Side-chain swaps in a nanobody modelled against a bacterial carbonic anhydrase

An arginine in a short loop between helices marked this site on a bacterial carbonic anhydrase. Beside it ran a helix carrying a proline, nonpolar side chains, glutamates and a lysine, and a further helix supplied a phenylalanine, another arginine and a histidine. The binder was a 123-residue nanobody. All structures and outcomes described here came from computation, and none was checked by experiment.

Target sequence: MKFCTAINCMDGRVQLPVIKYLQNRFDAEYVDAITEAGANRVLAIRDDPHLVESMLEKLKISLEKHHSVGVAIVGHYDCAGNPADRDEQIKHTKETIDFIHRHYPKIEIIGLWVDENWKVNEVA

Starting nanobody: QVQLQESGGGLVQPGGSLRLSCAASGDILGFILMGWYRQAPGHQRELVAVKLSSSSPSYTESVKGRFTISRDNARKMVYLQMNSLKPEDTAVYYCNALIYGRSGGRGRIDDYWGQGTQVTVSS

The two are predicted to dock like this:
């Protein structure tokens, strides 16, 4: 069994598009879901120790127990938990990628943007 | 301002033991993650051991059963006990911590690294 990891918003509109994209992108059967409202902001800003610790614990399970082959950091149009525009959300996504890479330097991490048509765009 | 300071490196014979220490100082509200990394010449830095505050430690496969990470929260210390040392363990060892600290009056979680301490395992 092959796993990959999505660090994604909890928003229901982006779940299936992101899952389908990542199954193809990483040639993975399963996509581990790590969600928060505006997950890319939570890990970029890191001002909430409870949310950050919870997300990192799940990431550790995905990478170390499921042997995830890649991680995606997802921002999306019309995100209540990250109301920033596309460019700022991509900045948060890149900051989150850099943060995770300092702890897992060998894992492939990509950034995704789900646009107003709910299409997935790889932006990092 | 938060700082990490390693100590305890040195030269040791194969089969020997060494204990690394890492002292954290500054305006610390909490520790999220503490770990040890190492870097040998010509290689990328690699994880050795890591502990989230709520979970069991994780170790890279080559050190399992030989190395133990531990912490003393009251003293703001993290340790790496290294037993049964091998020449392949020769590297600069870095303390790493993800710390919820205060800067400018507000809390933020940031990643901190020590300066590194040399461990050399040689006959």
């Amino acid at each position: 069994m092959k796993f990959c990891t999505a660090i994604n918003c909890m928003d229901g509109r982006v779940q299936l598009p992101v899952i389908k994209y990542l199954q193809n992108r990483f040639d993975a059967e399963y996509v581990d879901a790590i969600t928060e409202a505006g997950a890319n902001r939570v890990l970029a800003i890191r001002d909430d120790p409870h949310l950050v610790e919870s997300m990192l614990e799940k990431l550790k399970i995905s990478l170390e127990k499921h042997h995830s082959v890649g991680v995606a950091i997802v921002g999306h149009y019309d995100c209540a938990g990250n109301p920033a525009d596309r460019d700022e959300q991509i900045k948060h996504t890149k900051e989150t990628i850099d943060f995770i890479h300092r702890h897992y330097p060998k894992i492939e991490i990509i950034g995704l943007w789900v646009d107003e048509n709910w299409k997935v765009n790889e932006v990092a | 301002q938060v700082q990490l300071q390693e100590s305890g490196g040195g030269l040791v014979q194969p089969g020997g033991s060494l204990r690394l220490s890492c002292a954290a100082s500054g305006d610390i509200l909490g520790f999220i993650l503490m770990g040890w990394y190492r870097q040998a010449p010509g290689h990328q830095r690699e994880l050795v051991a890591v502990k989230l505050s709520s979970s069991s430690p994780s170790y890279t496969e080559s050190v399992k059963g030989r190395f133990t990470i531990s912490r003393d929260n009251a003293r703001k210390m993290v340790y790496l006990q290294m037993n049964s040392l091998k020449p392949e363990d020769t590297a600069v060892y870095y303390c790493n911590a993800l710390i919820y600290g205060r800067s400018g009056g507000r809390g933020r979680i940031d990643d901190y690294w020590g300066q590194g301490t040399q461990v050399t395992v040689s006959s």

Residues were numbered sequentially along each chain, without an antibody numbering scheme. In the starting model, the nanobody's CDR3 met the loop arginine, R46, through the backbone and side chain of I109 and a salt bridge from D110. Nearby, its L98 rested against target F99, and its D111 paired with target R102. CDR2 lay along the target helix from E53 to E64, while I32 of CDR1 and Y100 of CDR3 flanked target P49. Each variant was built on and compared with the template, meaning the best design up to that point.

The swap S54->T in CDR2 scored level with the template. Serine had hydrogen-bonded to target E53 through both backbone and side chain. Threonine kept the backbone bond, but its hydroxyl went to target E57, one helical turn along. Elsewhere, binder S53 gained a backbone bond to E53, and binder D111 lost its bond to target H103. Trading one glutamate partner for another appeared to be an even exchange, and the template was unchanged.

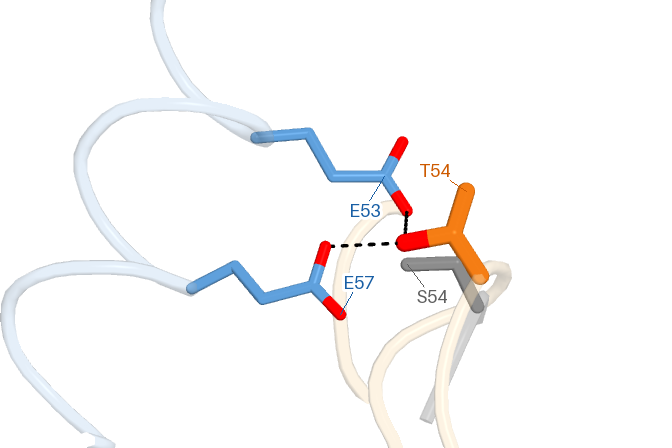
S54->T beside target E53 and E57, with the old side chain in gray, the new one in orange and target residues in blue. These views use one predicted model apiece and draw its polar contacts as dashes; some don't hold up in repeat predictions, and the text doesn't count them.

With I109->Q in CDR3, the nanobody was predicted to bind more weakly. Isoleucine had lain against target R46, P49 and V52. Glutamine kept only R46 of these, and its backbone-to-backbone hydrogen bond shifted from R46 to target I45. Binder R108 left the I45 backbone and the vicinity of R46, forming a salt bridge with target E95 instead. A polar amide was probably a poor match for the nonpolar surface of proline and valine, and isoleucine stayed.

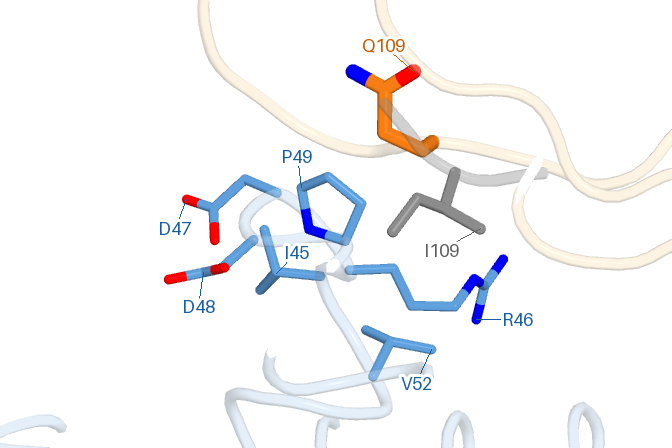
I109->Q with target I45, R46, D47, D48, P49 and V52.

Pairing S58->H in CDR2 with N96->L in CDR3 made no appreciable difference to the score. Serine 58 had hydrogen-bonded to target K60 and E64, whereas histidine leaned against both and bonded only to E64. Leucine 96 settled against target H103, which asparagine had merely grazed, but binder D111 lost its bond to that histidine. Added packing may have offset the lost hydrogen bonds, although the swaps could not be judged separately. Neither was kept.

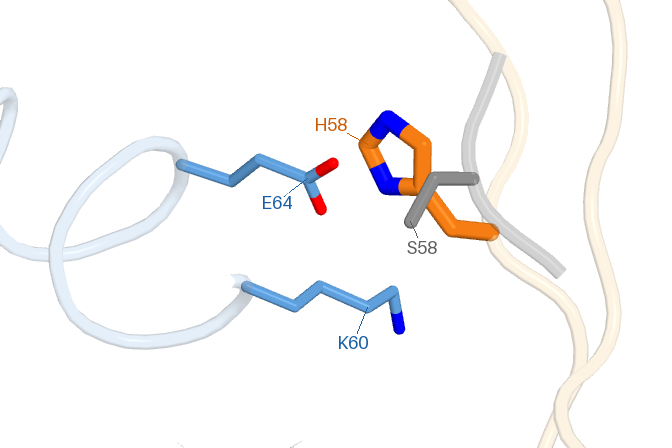
S58->H with target K60 and E64.

S58->T alone also left predicted binding about where it was. Threonine retained the hydroxyl and with it the hydrogen bonds to target K60 and E64, while adding nonpolar contact with the same residues. The extra methyl group thus seemed to fit without contributing much, and serine remained in the template.

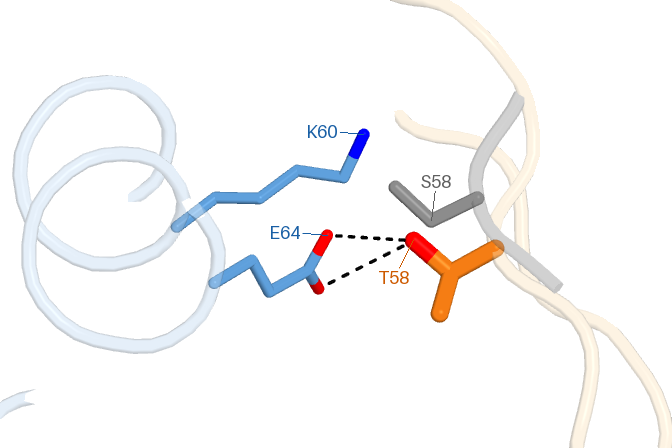
S58->T with target K60 and E64.

A variant carrying S56->N in CDR2 scored about the same as the template. Old and new residues alike hydrogen-bonded to target K60 through their backbone. Such a bond needs no particular side chain, which plausibly explained the indifference. The swap was not adopted.

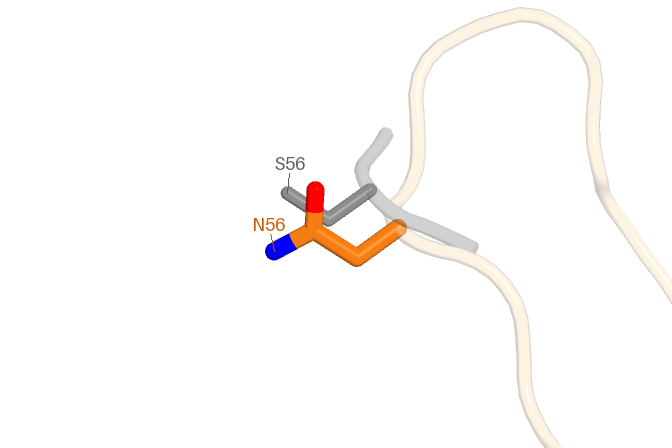
Close-up of S56->N, with no target residue near enough to be drawn.

I109->W scored below the template. Tryptophan reproduced the backbone bonds to target R46 and the contacts with R46, P49 and V52, so the visible losses lay elsewhere. Binder I32 came off P49, S54 lost its side-chain bond to target E53, and R108 released the backbone of target I45. A new salt bridge between binder R106 and target D47 did not make up the difference. The bulky indole may have fitted only by displacing its neighbours, and isoleucine was again retained.

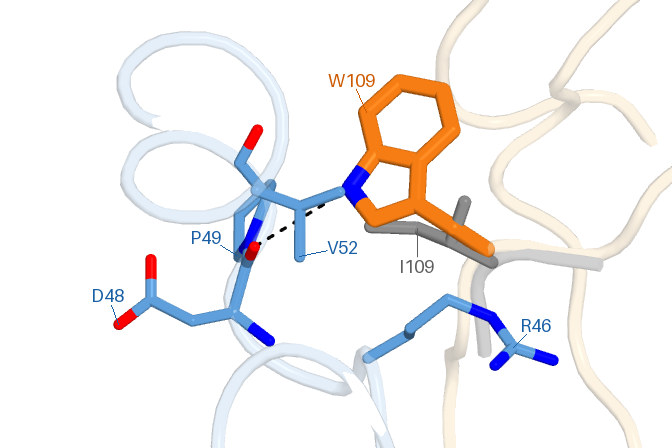
I109->W with target R46, D48, P49 and V52.

The combination of I32->Q in CDR1 and S58->N in CDR2 was predicted to bind more weakly. In the template, I32 lay against target P49 and E53, and S58 bonded to target K60 and E64. The variant could not be placed reliably on the target, so its contacts were unknown. Loss of a nonpolar side chain beside P49 was one possible cause, but neither swap was tested alone. Both were dropped.

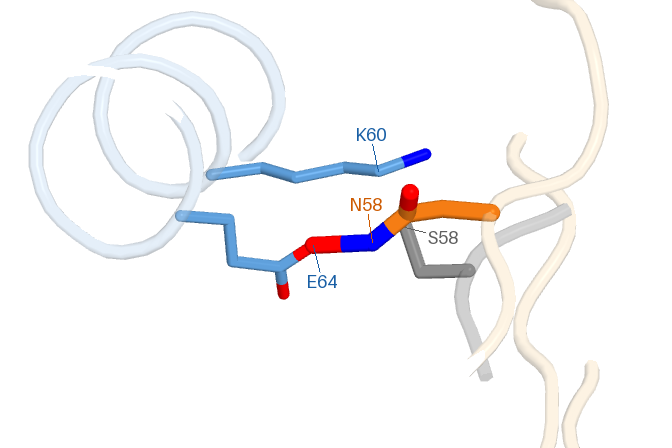
S58->N with target K60 and E64.

S54->Y gave a variant predicted to bind more tightly. The serine's hydrogen bonds to target E53 gave way to a backbone bond to target E57, and the tyrosine lay against that glutamate. Binder S53 also gained a backbone bond to E57. Threonine at position 54 had reached E57 without benefit, which suggested that the gain came from the broad surface of the ring, the rearranged backbone bonding, or both. This variant became the template.

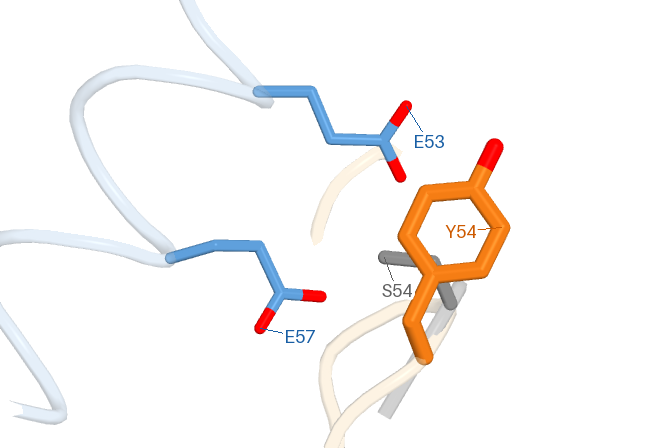
S54->Y with target E53 and E57.

On that template, D110->Y in CDR3 had little effect on the score. The aspartate's salt bridge to target R46 disappeared, and tyrosine found no lasting partner. In the nanobody framework, Y37 gained a hydrogen bond and close contact with target H103, and E46 formed a salt bridge with target K106. Meanwhile, binder S53 lost its backbone bond to target E57, and Y54 no longer lay against it. Either the original salt bridge was worth little or the framework contacts compensated. Aspartate was kept.

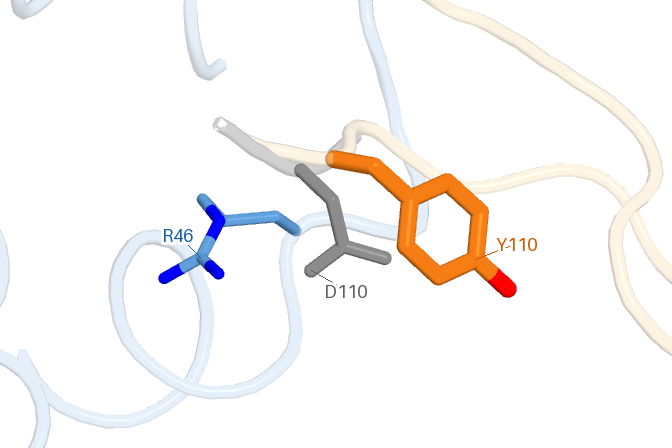
D110->Y with target R46.

The swap I109->V scored above the template. Valine, shorter by one carbon, preserved the backbone bonds to target R46 and still touched R46, P49 and V52. The only new contact came from binder R108, which now lay against R46. Given the glutamine and tryptophan results, a compact nonpolar side chain may have let CDR3 settle most comfortably, although the contacts gave only thin evidence for this. V109 joined Y54 in the template.

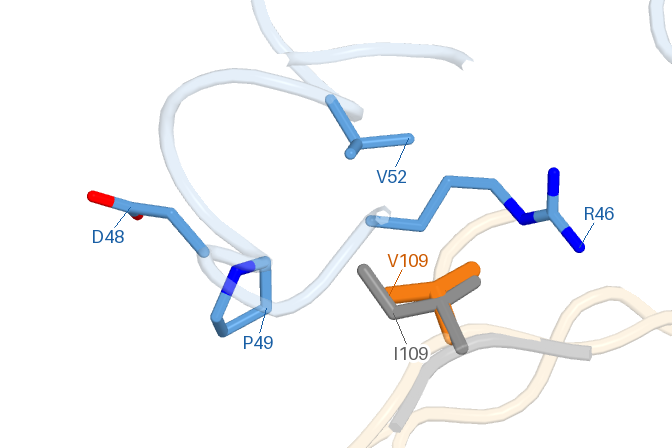
I109->V with target R46, D48, P49 and V52.

Weaker binding was predicted for Y100->W in CDR3. Tyrosine and tryptophan each rested against target P49, and no other contact changed, so the contacts did not account for the decline. Aromatic rings generally stack well on proline, but the larger indole may have been harder to accommodate here. Tyrosine stayed.

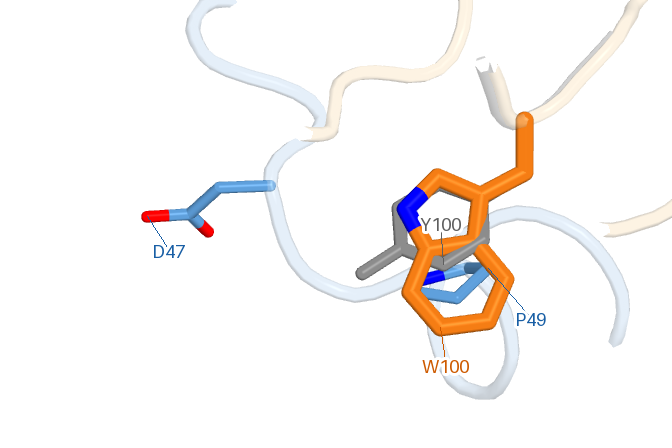
Y100->W with target D47 and P49.

Together, S56->E in CDR2 and R106->K in CDR3 were predicted to bind more tightly than the template. Glutamate 56 made the same backbone bond to target K60 as serine had, and neither arginine nor lysine at binder position 106 held a persistent contact with the target. A negative charge near K60 could have helped at a distance, but no salt bridge was seen, and the gain could not be assigned to either swap. Both were carried into the template.

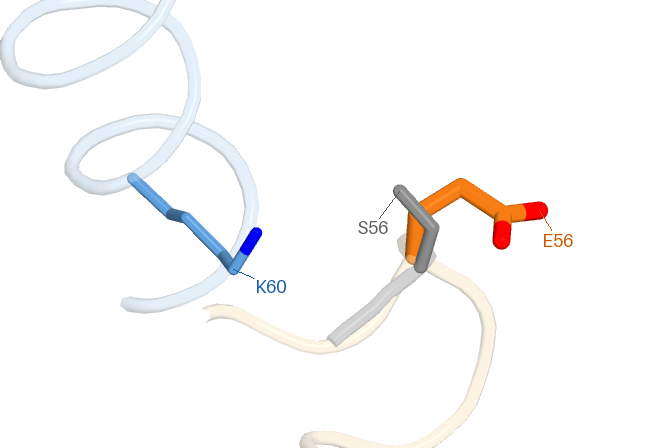
S56->E with target K60.

G107->A in CDR3 scored neither above nor below the template to any meaningful degree. Glycine had only brushed target R46 and D47, and alanine brushed D47 alone. The position appeared to lie at the rim of the interface, where a methyl group mattered little. Glycine was retained.

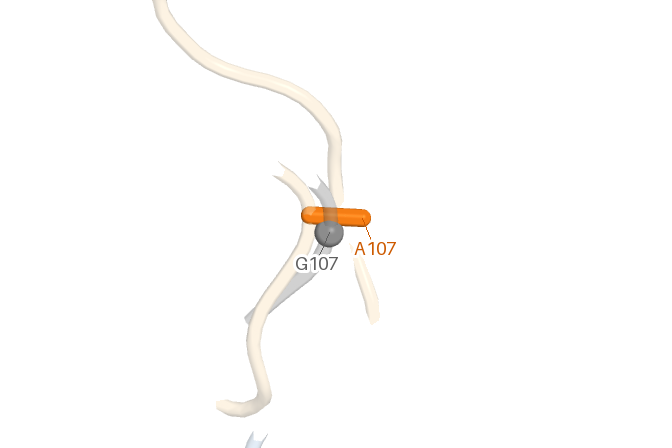
Close-up of G107->A, with no target residue near enough to be drawn.

Predicted binding was essentially unchanged by Y100->F. Phenylalanine lay against target P49 just as tyrosine had. This implied that the hydroxyl was dispensable and, taken with the tryptophan result, that a single six-membered ring suited the space. The template kept its tyrosine.

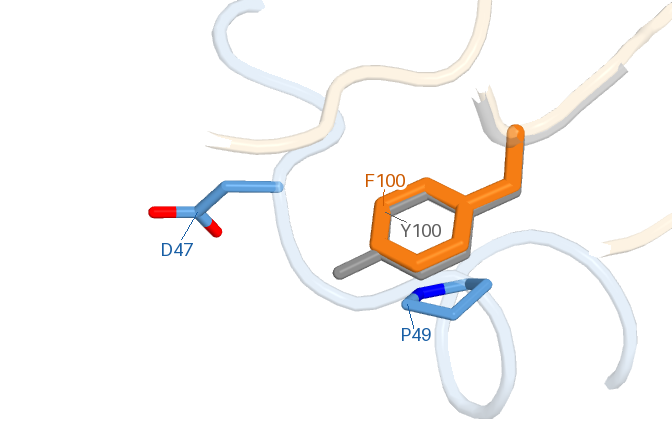
Y100->F with target D47 and P49.

A variant combining I32->L and S58->E scored far below the template. Leucine kept the isoleucine's contacts with target P49 and E53 and added V52. Glutamate 58 lost the serine's hydrogen bonds to target K60 and E64. It lay against K60 and formed a salt bridge with target K65, but also brought its negative charge close to that of E64. Along CDR2, S53 lost its backbone bond to target E57, and S55 and E56 lost their contacts with K60, while in CDR3, D111 came to rest against target H103. Repulsion from E64 may have loosened CDR2, though a contribution from leucine could not be excluded. Neither swap was kept.

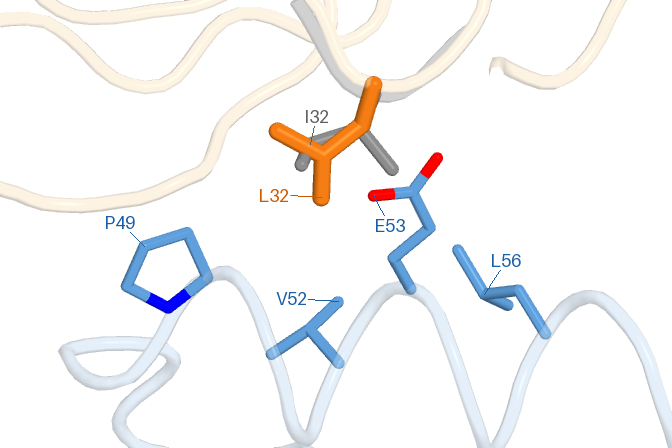
I32->L with target P49, V52, E53 and L56.

The best design overall carried S54->Y, S56->E, R106->K and I109->V. It scored far above the starting nanobody, and its interface was modelled with moderate confidence.

Final nanobody: QVQLQESGGGLVQPGGSLRLSCAASGDILGFILMGWYRQAPGHQRELVAVKLSYSEPSYTESVKGRFTISRDNARKMVYLQMNSLKPEDTAVYYCNALIYGRSGGKGRVDDYWGQGTQVTVSS

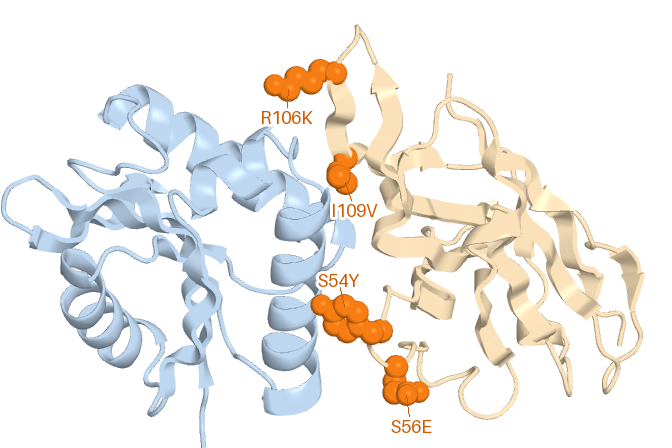
The whole final complex, with the target in pale blue, the nanobody in pale orange and side chains differing from the start as orange spheres.

The predictions favored a binder that held the target's R46 loop and the adjoining helix largely through backbone hydrogen bonds and closely fitted side chains. At the loop, binder position 109 did best with a small, branched, nonpolar residue against R46 and P49, and worse with glutamine or tryptophan. Target P49 was also met by isoleucine at binder position 32, where both replacements occurred in lower-scoring double variants, and by tyrosine or phenylalanine at 100, where tryptophan was disfavored. Along the helix, the models favored tyrosine at binder position 54 against target E57 and accepted serine or threonine at 58 between target K60 and E64, where an acidic residue looked best avoided. Binder E56 and K106 were favored only as a pair, and the D110 salt bridge proved replaceable in the one variant that tested it. Binder L52 against target L56, L98 against F99 and H103, and D111 paired with R102 completed the modelled interface but were never varied, so their contributions remained untested.